Editing a minibinder against a bacterial DUF4387 protein

A phenylalanine on a strand of the target, just ahead of a short helical stretch, was the landmark of this site, with several binder side chains gathered around it. The target was a bacterial DUF4387 domain-containing protein, and the binder was an 89-residue helical miniprotein. All structures, gains, losses and ties described here were computational estimates, not measurements.

Target sequence: MTTIGDIATFVTSKNAGPFLIAIDIVFPDRQSYRRFIDTAALDRQTVARLYGIPLDDVIAIIPFDPAHAVKVTLRRPIASGTPGDTDVYGAQQHVPIMQHRIAW

Starting binder: MSLSKEEEEELLKALKGDDKDRLLDLFEEWFNISYFSSNHGLSSSTTKKILDYKKKKLSEIFDEYRENASSKEDFIEVILEFFYFFLFF

Folding the sequences together gives this model.
């Protein structure tokens, strides 16, 4: 059983303003990156389920071929720093993606 | 969350001059290890490993695209995209 965190060199997250989270998935080589993209190992529907958000709040999944990297941008369900936000820095928002199991 | 006009001009000057060492220095400066560590909940040593990996990627992309890009403009655009992808979005 393989997770995205097992494949990626890094998975990190950050706030992209008060309402957006950006998650970077960086792959160790072109082969793993191409396989991830070509098999659609992560799609918008899956991201919405992992984060418990509407599909429309998954803003983008953007590949950057030269760096073998993928950026996932989503609208956070609770604005940074509001009551109910247990991670005001956004540092743990990558964990659902990182722990997601895929057919590898 | 973006380069100032002056910073962007400095980056473009280094790209037009094919100054790989300058590009690596600028990336490290603007990556800002202390800020990155704080925003990602990471130790400085782990953040340094991430920075070193990204610099290695920048160097590889520079070498590949400097020789193989269809035009100087395409080469410049790939490096600009690298900086914006990893430093801002």
């Amino acid at each position: 059983m393989t997770t995205i965190g097992d494949i990626a060199t890094f998975v990190t997250s950050k706030n992209a303003g008060p309402f957006l989270i950006a998650i970077d998935i960086v792959f160790p080589d072109r082969q793993s990156y191409r396989r991830f993209i070509d098999t659609a190992a992560l799609d918008r529907q899956t991201v919405a389920r992992l984060y418990g958000i509407p599909l429309d709040d998954v803003i983008a999944i953007i590949p950057f071929d030269p760096a073998h990297a993928v950026k996932v941008t989503l609208r956070r369900p609770i604005a940074s720093g509001t009551p109910g936000d247990t991670d005001v820095y956004g540092a743990q928002q990558h964990v659902p993606i990182m722990q997601h199991r895929i057919a590898w | 969350m973006s380069l100032s006009k002056e910073e962007e001009e400095e980056l473009l000057k280094a790209l037009k001059g094919d100054d790989k060492d300058r590009l690596l220095d600028l990336f490290e400066e603007w990556f800002n290890i202390s800020y990155f560590s704080s925003n990602h909940g990471l130790s400085s040593s782990t953040t340094k490993k991430i920075l070193d990996y990204k610099k290695k990627k920048l160097s590889e992309i520079f070498d590949e695209y400097r020789e193989n890009a269809s035009s100087k403009e395409d080469f410049i655009e790939v490096i600009l995209e690298f900086f914006y992808f990893f430093l801002f979005f």

That landmark was the target's Phe64, met by the binder's fourth helix, while the third helix lay across the target's Phe10. Each round was built on the best design so far and compared with it. Edited positions always belong to the binder.

Round 1 changed isoleucine 61 to valine, where the third helix rested on the target's Pro66 and Ala67. The edit was predicted to be harmless but no improvement, and was not kept. Valine reached only Pro66, suggesting that the Ala67 contact mattered little here.

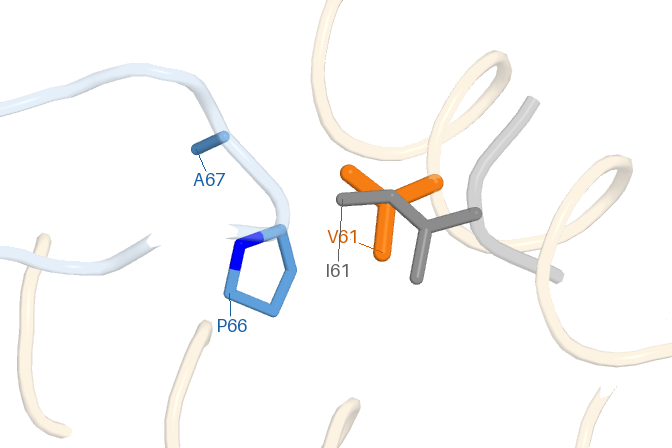
Isoleucine 61 to valine near Pro66 and Ala67, with the old side chain gray, the new one orange and target residues blue. Only one of the repeated predictions is pictured each time, with dashes for its possible hydrogen bonds; the text goes by what most predictions agree on, which may be fewer bonds.

Round 2 combined leucine 3 to methionine, at a loop position without steady target contact, and phenylalanine 82 to tyrosine, whose ring lay against the target's Phe64 and Ala67. The pair was superior by the score and was carried forward. Tyr82 kept both partners and Met3 gained none, so the contacts neither explained the gain nor showed which edit earned it.

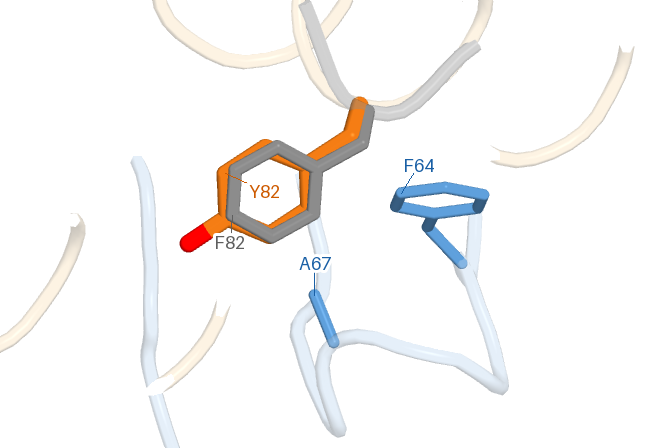
Phenylalanine 82 to tyrosine beside the target's Phe64 and Ala67.

Round 3 changed lysine 57 to arginine. The lysine only grazed the target's Pro66, Ala67 and His68. Predicted to be helpful, this edit joined the best design so far. Arginine hydrogen bonded to the backbone of Pro66, probably because its long, donor-rich side chain suited an exposed carbonyl.

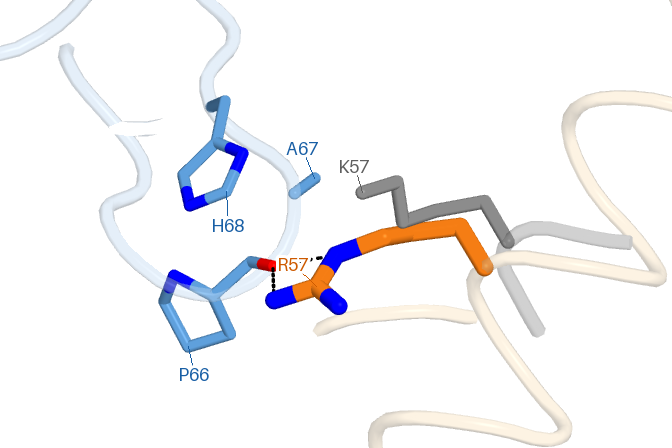
Lysine 57 to arginine near the target's Pro66, Ala67 and His68.

In round 4, phenylalanine 86 to valine replaced a fourth-helix ring that sat against the target's Val26 and Ala67. The variant was far inferior by the score and was dropped. Valine made no steady contact, and the binder's Phe85 lost its contact with the target's Val70 and its backbone hydrogen bond to Lys71. Being hydrophobic was apparently not enough without the ring's reach.

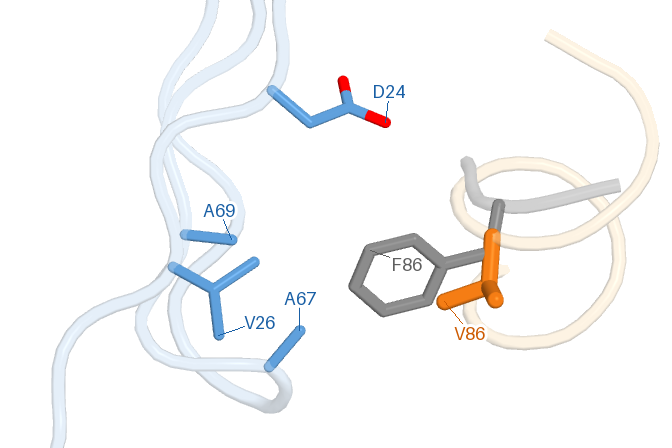
Phenylalanine 86 to valine near the target's Asp24, Val26, Ala67 and Ala69.

Round 5 tried lysine 54 to threonine, where the lysine lay along the target's Phe10. This was predicted to be harmful, so lysine stayed. Threonine hardly reached the ring, perhaps missing the packing that lysine's flexible carbon chain supplied. Elsewhere, the binder's Ser34 gained a hydrogen bond to the target's Lys14, while its Phe89 lost a backbone bond to Lys71.

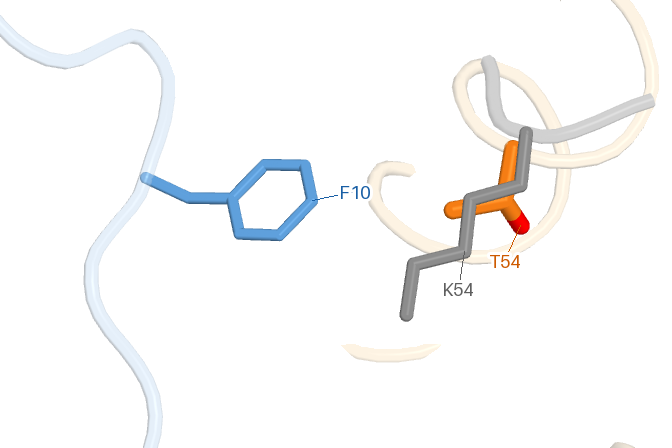
Lysine 54 to threonine beside the target's Phe10.

Round 6 changed phenylalanine 85 to aspartate. The ring touched the target's Phe64, Ala69, Val70 and Lys71, and the residue also made a backbone hydrogen bond to Lys71. The edit was predicted to be very harmful and was discarded. No reliable bound arrangement emerged, plausibly because a small charged group could not replace a ring on this largely nonpolar patch.

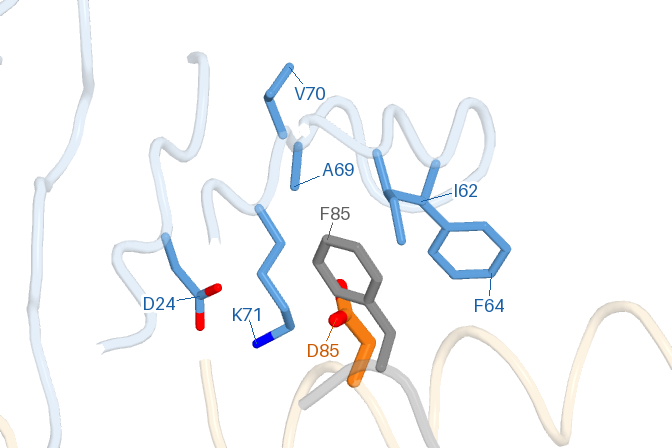
Phenylalanine 85 to aspartate, overlaid on the earlier pose near the target's Phe64, Ala69, Val70 and Lys71.

Round 7 tested tyrosine 53 to histidine. Tyrosine covered the target's Thr9, Phe10 and Val26 and hydrogen bonded to the backbone of Phe27. The variant was about level by the score and was not adopted. Histidine retained only Phe10, which may have been the partner that counted. The binder's Phe86 also gained a backbone hydrogen bond to the target's Lys14, while its His40 lost a bond to the Ser13 backbone.

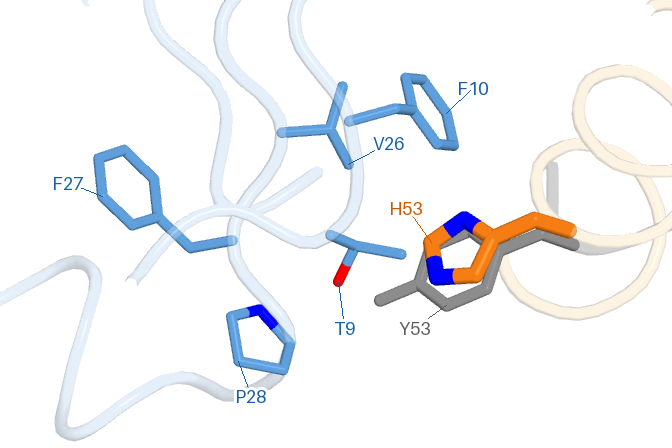
Tyrosine 53 to histidine near the target's Thr9, Phe10, Val26 and Phe27.

Round 8 changed glutamate 8 to arginine, at a first-helix position with no lasting target contact. The charge reversal was predicted to be harmless, without benefit, and was left behind. Arginine also stayed clear of the target, which probably explained the tie.

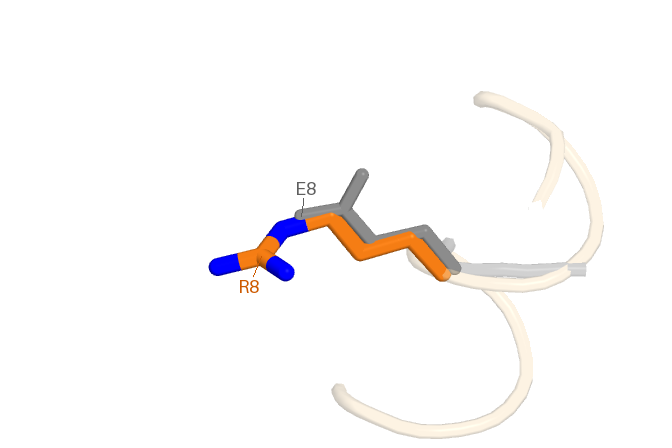
Glutamate 8 to arginine, with no target residue close enough to draw.

Round 9 paired serine 38 to asparagine with phenylalanine 89 to serine. Ser38, in the second helix, had no steady partner, while the terminal Phe89 made a backbone hydrogen bond to the target's Lys71. Together the edits were superior by the score, and both were kept. Asn38 brushed the target's Lys14, Asn15 and Tyr89. Ser89 made backbone bonds to both Lys14 and Lys71, and the binder's Phe86 gained one to Lys14. A smaller terminal residue may have let the chain settle between the lysines, though neither edit was tested alone.

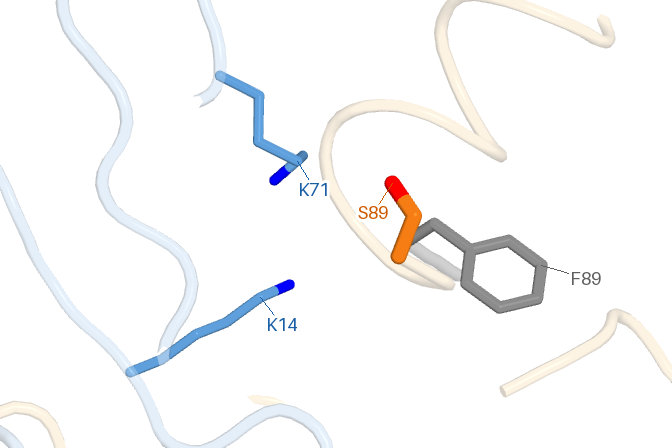
Phenylalanine 89 to serine near the target's Lys14 and Lys71.

Round 10 tried phenylalanine 85 to glutamate, replacing the ring that spanned the target's Phe64 and Ala69 through Lys71. Far inferior by the score, it was rejected. As with aspartate, the binder could not be placed with confidence. Neither length of acid seemed able to make up for the lost packing, even with Lys71 nearby.

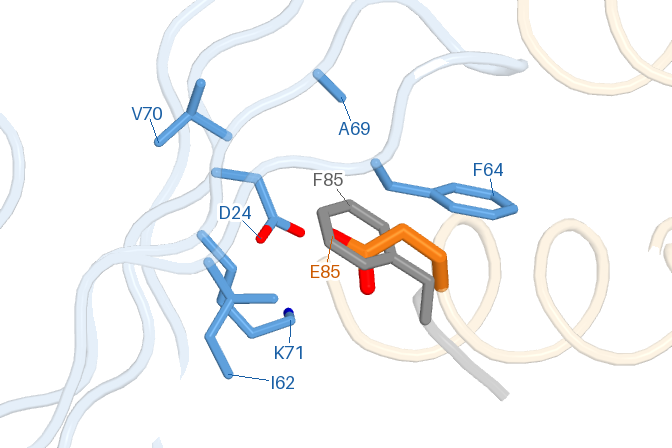
Phenylalanine 85 to glutamate, overlaid on the earlier pose near the target's Phe64, Ala69, Val70 and Lys71.

Round 11 changed leucine 87 to proline, late in the fourth helix, where leucine just skimmed the target's Lys14. The prediction was that this was harmful, and leucine remained. Proline pressed against Lys14, and the binder's His40 and Tyr65 picked up the target's Ser13 and Pro66, respectively. However, the backbone bonds from Phe86 to Lys14 and from Ser89 to Lys71 vanished, suggesting that proline's rigid ring had distorted the binder's tail.

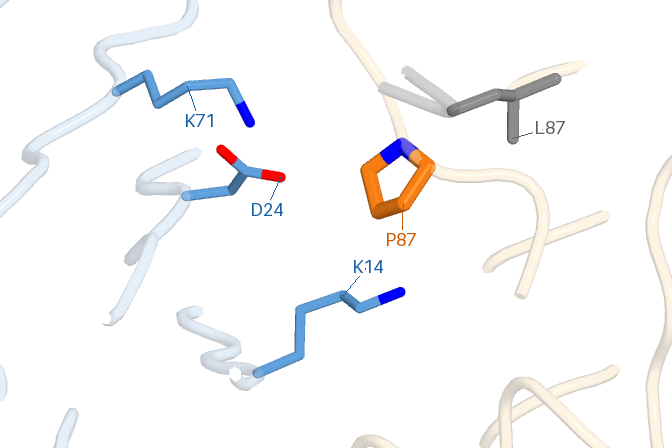
Leucine 87 to proline near the target's Lys14, Asp24 and Lys71.

In round 12, glutamate 81 to histidine altered a side chain leaning on the target's Phe64. The two designs roughly tied by the score, so glutamate stayed. Histidine made the same contact, implying that negative charge was not required.

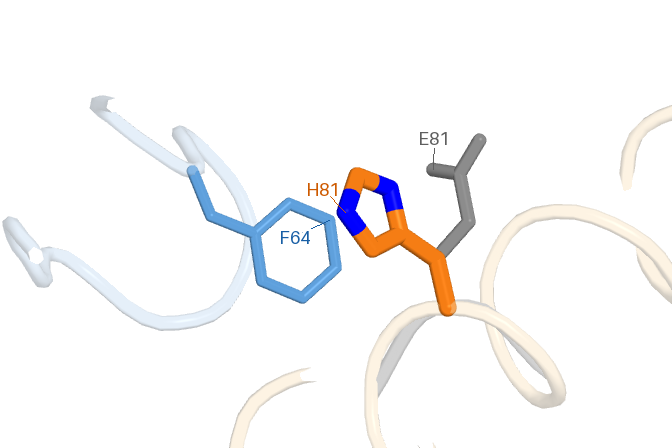
Glutamate 81 to histidine beside the target's Phe64.

Round 13 changed tyrosine 53 to phenylalanine, at the residue bonded to the target's Phe27 backbone and resting on Thr9, Phe10 and Val26. It was predicted to be harmless but offered no gain, and was not kept. The packing survived without the hydrogen bond, which, as with histidine, appeared dispensable.

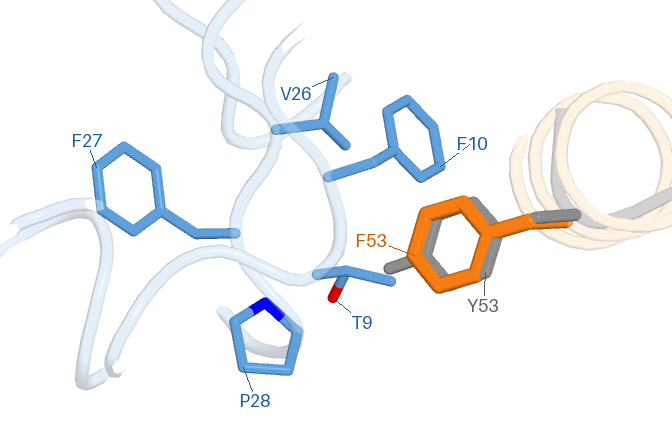
Tyrosine 53 to phenylalanine near the target's Thr9, Phe10, Val26 and Phe27.

Round 14 tested lysine 49 to phenylalanine, at a third-helix position that had no steady hold on the target. This edit was predicted to be helpful and was carried forward. The ring settled against the target's Thr9 and Phe10, likely extending the nonpolar contact already made by the binder's Ile50 and Tyr53.

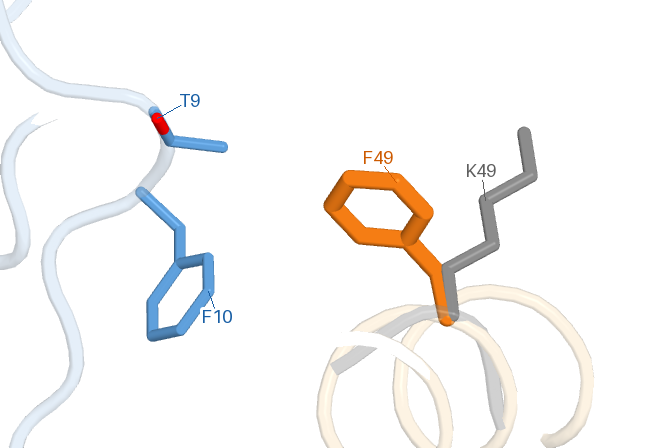
Lysine 49 to phenylalanine beside the target's Thr9 and Phe10.

Round 15 changed lysine 54 to arginine, replacing the chain that ran along the target's Phe10. The result was inferior by the score and was set aside. Arginine kept that contact and added a salt bridge to the target's Asp24, so the contacts did not account for the loss. Lysine was preferred over both a shorter and a bulkier replacement.

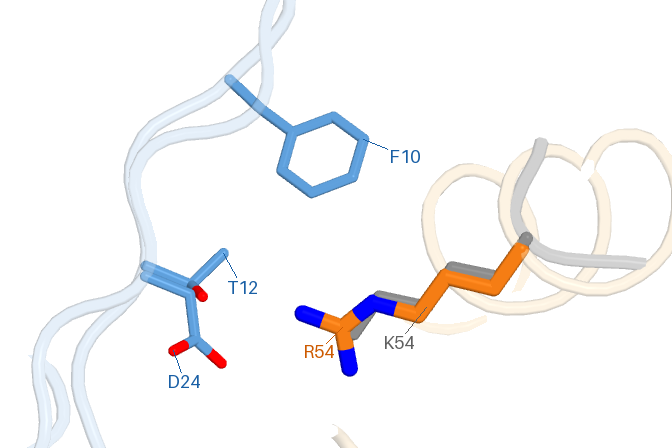
Lysine 54 to arginine near the target's Phe10, Thr12 and Asp24.

Round 16 combined histidine 40 to glutamate and glutamate 81 to aspartate. His40, in a loop, touched the target's Tyr89, and Glu81 touched Phe64. The pair was predicted to be harmless, with no advantage, and neither edit was retained. Glu40 instead met the target's Ser13 and Lys14, while Asp81 kept Phe64. Both positions looked tolerant, although opposing effects could have cancelled.

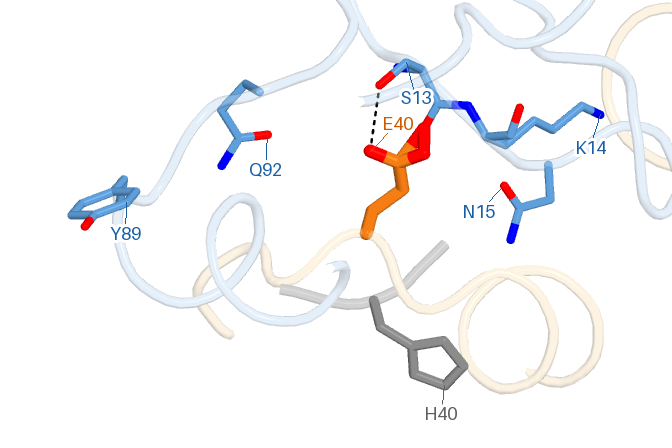
Histidine 40 to glutamate near the target's Ser13, Lys14 and Tyr89.

Round 17 changed phenylalanine 86 to asparagine. Phe86 lay against the target's Val26 and Ala67 and made a backbone hydrogen bond to Lys14. Predicted to be harmful, the edit was dropped. Asparagine only brushed Lys14, and the binder's Phe85 again lost the target's Val70. With the valine result, this suggested that a large ring both filled the space and steadied its neighbor.

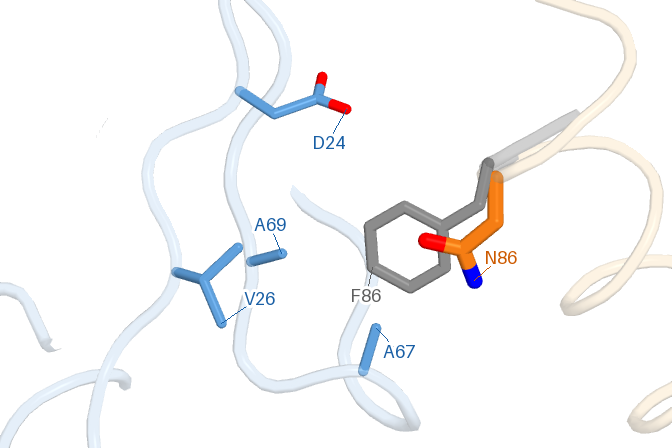
Phenylalanine 86 to asparagine near the target's Asp24, Val26, Ala67 and Ala69.

The best design overall came from round 14 and carried Met3, Asn38, Phe49, Arg57, Tyr82 and Ser89. It was far superior to the start by the score, and its interface was predicted with confidence.

Final binder: MSMSKEEEEELLKALKGDDKDRLLDLFEEWFNISYFSNNHGLSSSTTKFILDYKKKRLSEIFDEYRENASSKEDFIEVILEYFYFFLFS

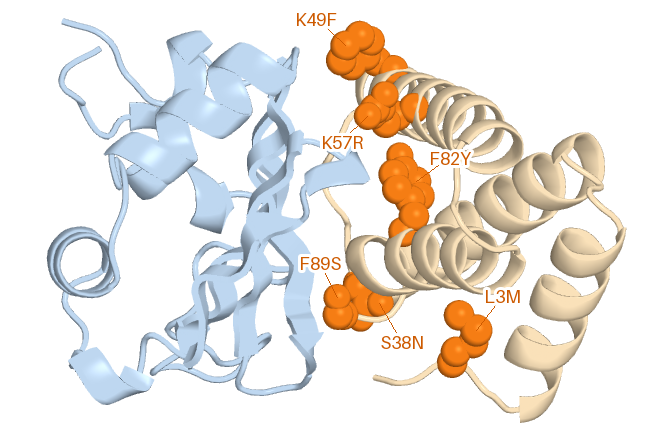
The final complex, with the target pale blue, the binder pale orange and side chains changed from the start as orange spheres.

Above all, the predictions favored large aromatic side chains at binder positions 85 and 86, covering the target from Phe64 to Lys71 and at Val26, with Tyr82 alongside. Around the target's Phe10, they favored phenylalanine at 49 and lysine at 54, while 53 accepted all three rings examined. Arginine at 57 suited the target's Pro66 backbone, and the preferred tail, ending in serine and introduced with Asn38, offered backbone hydrogen bonds to the target's Lys14 and Lys71. Positions 61 and 81 tolerated the changes tried. The predictions argued against acids at 85, smaller side chains at 86, proline at 87, and threonine or arginine at 54, even when the latter formed a salt bridge.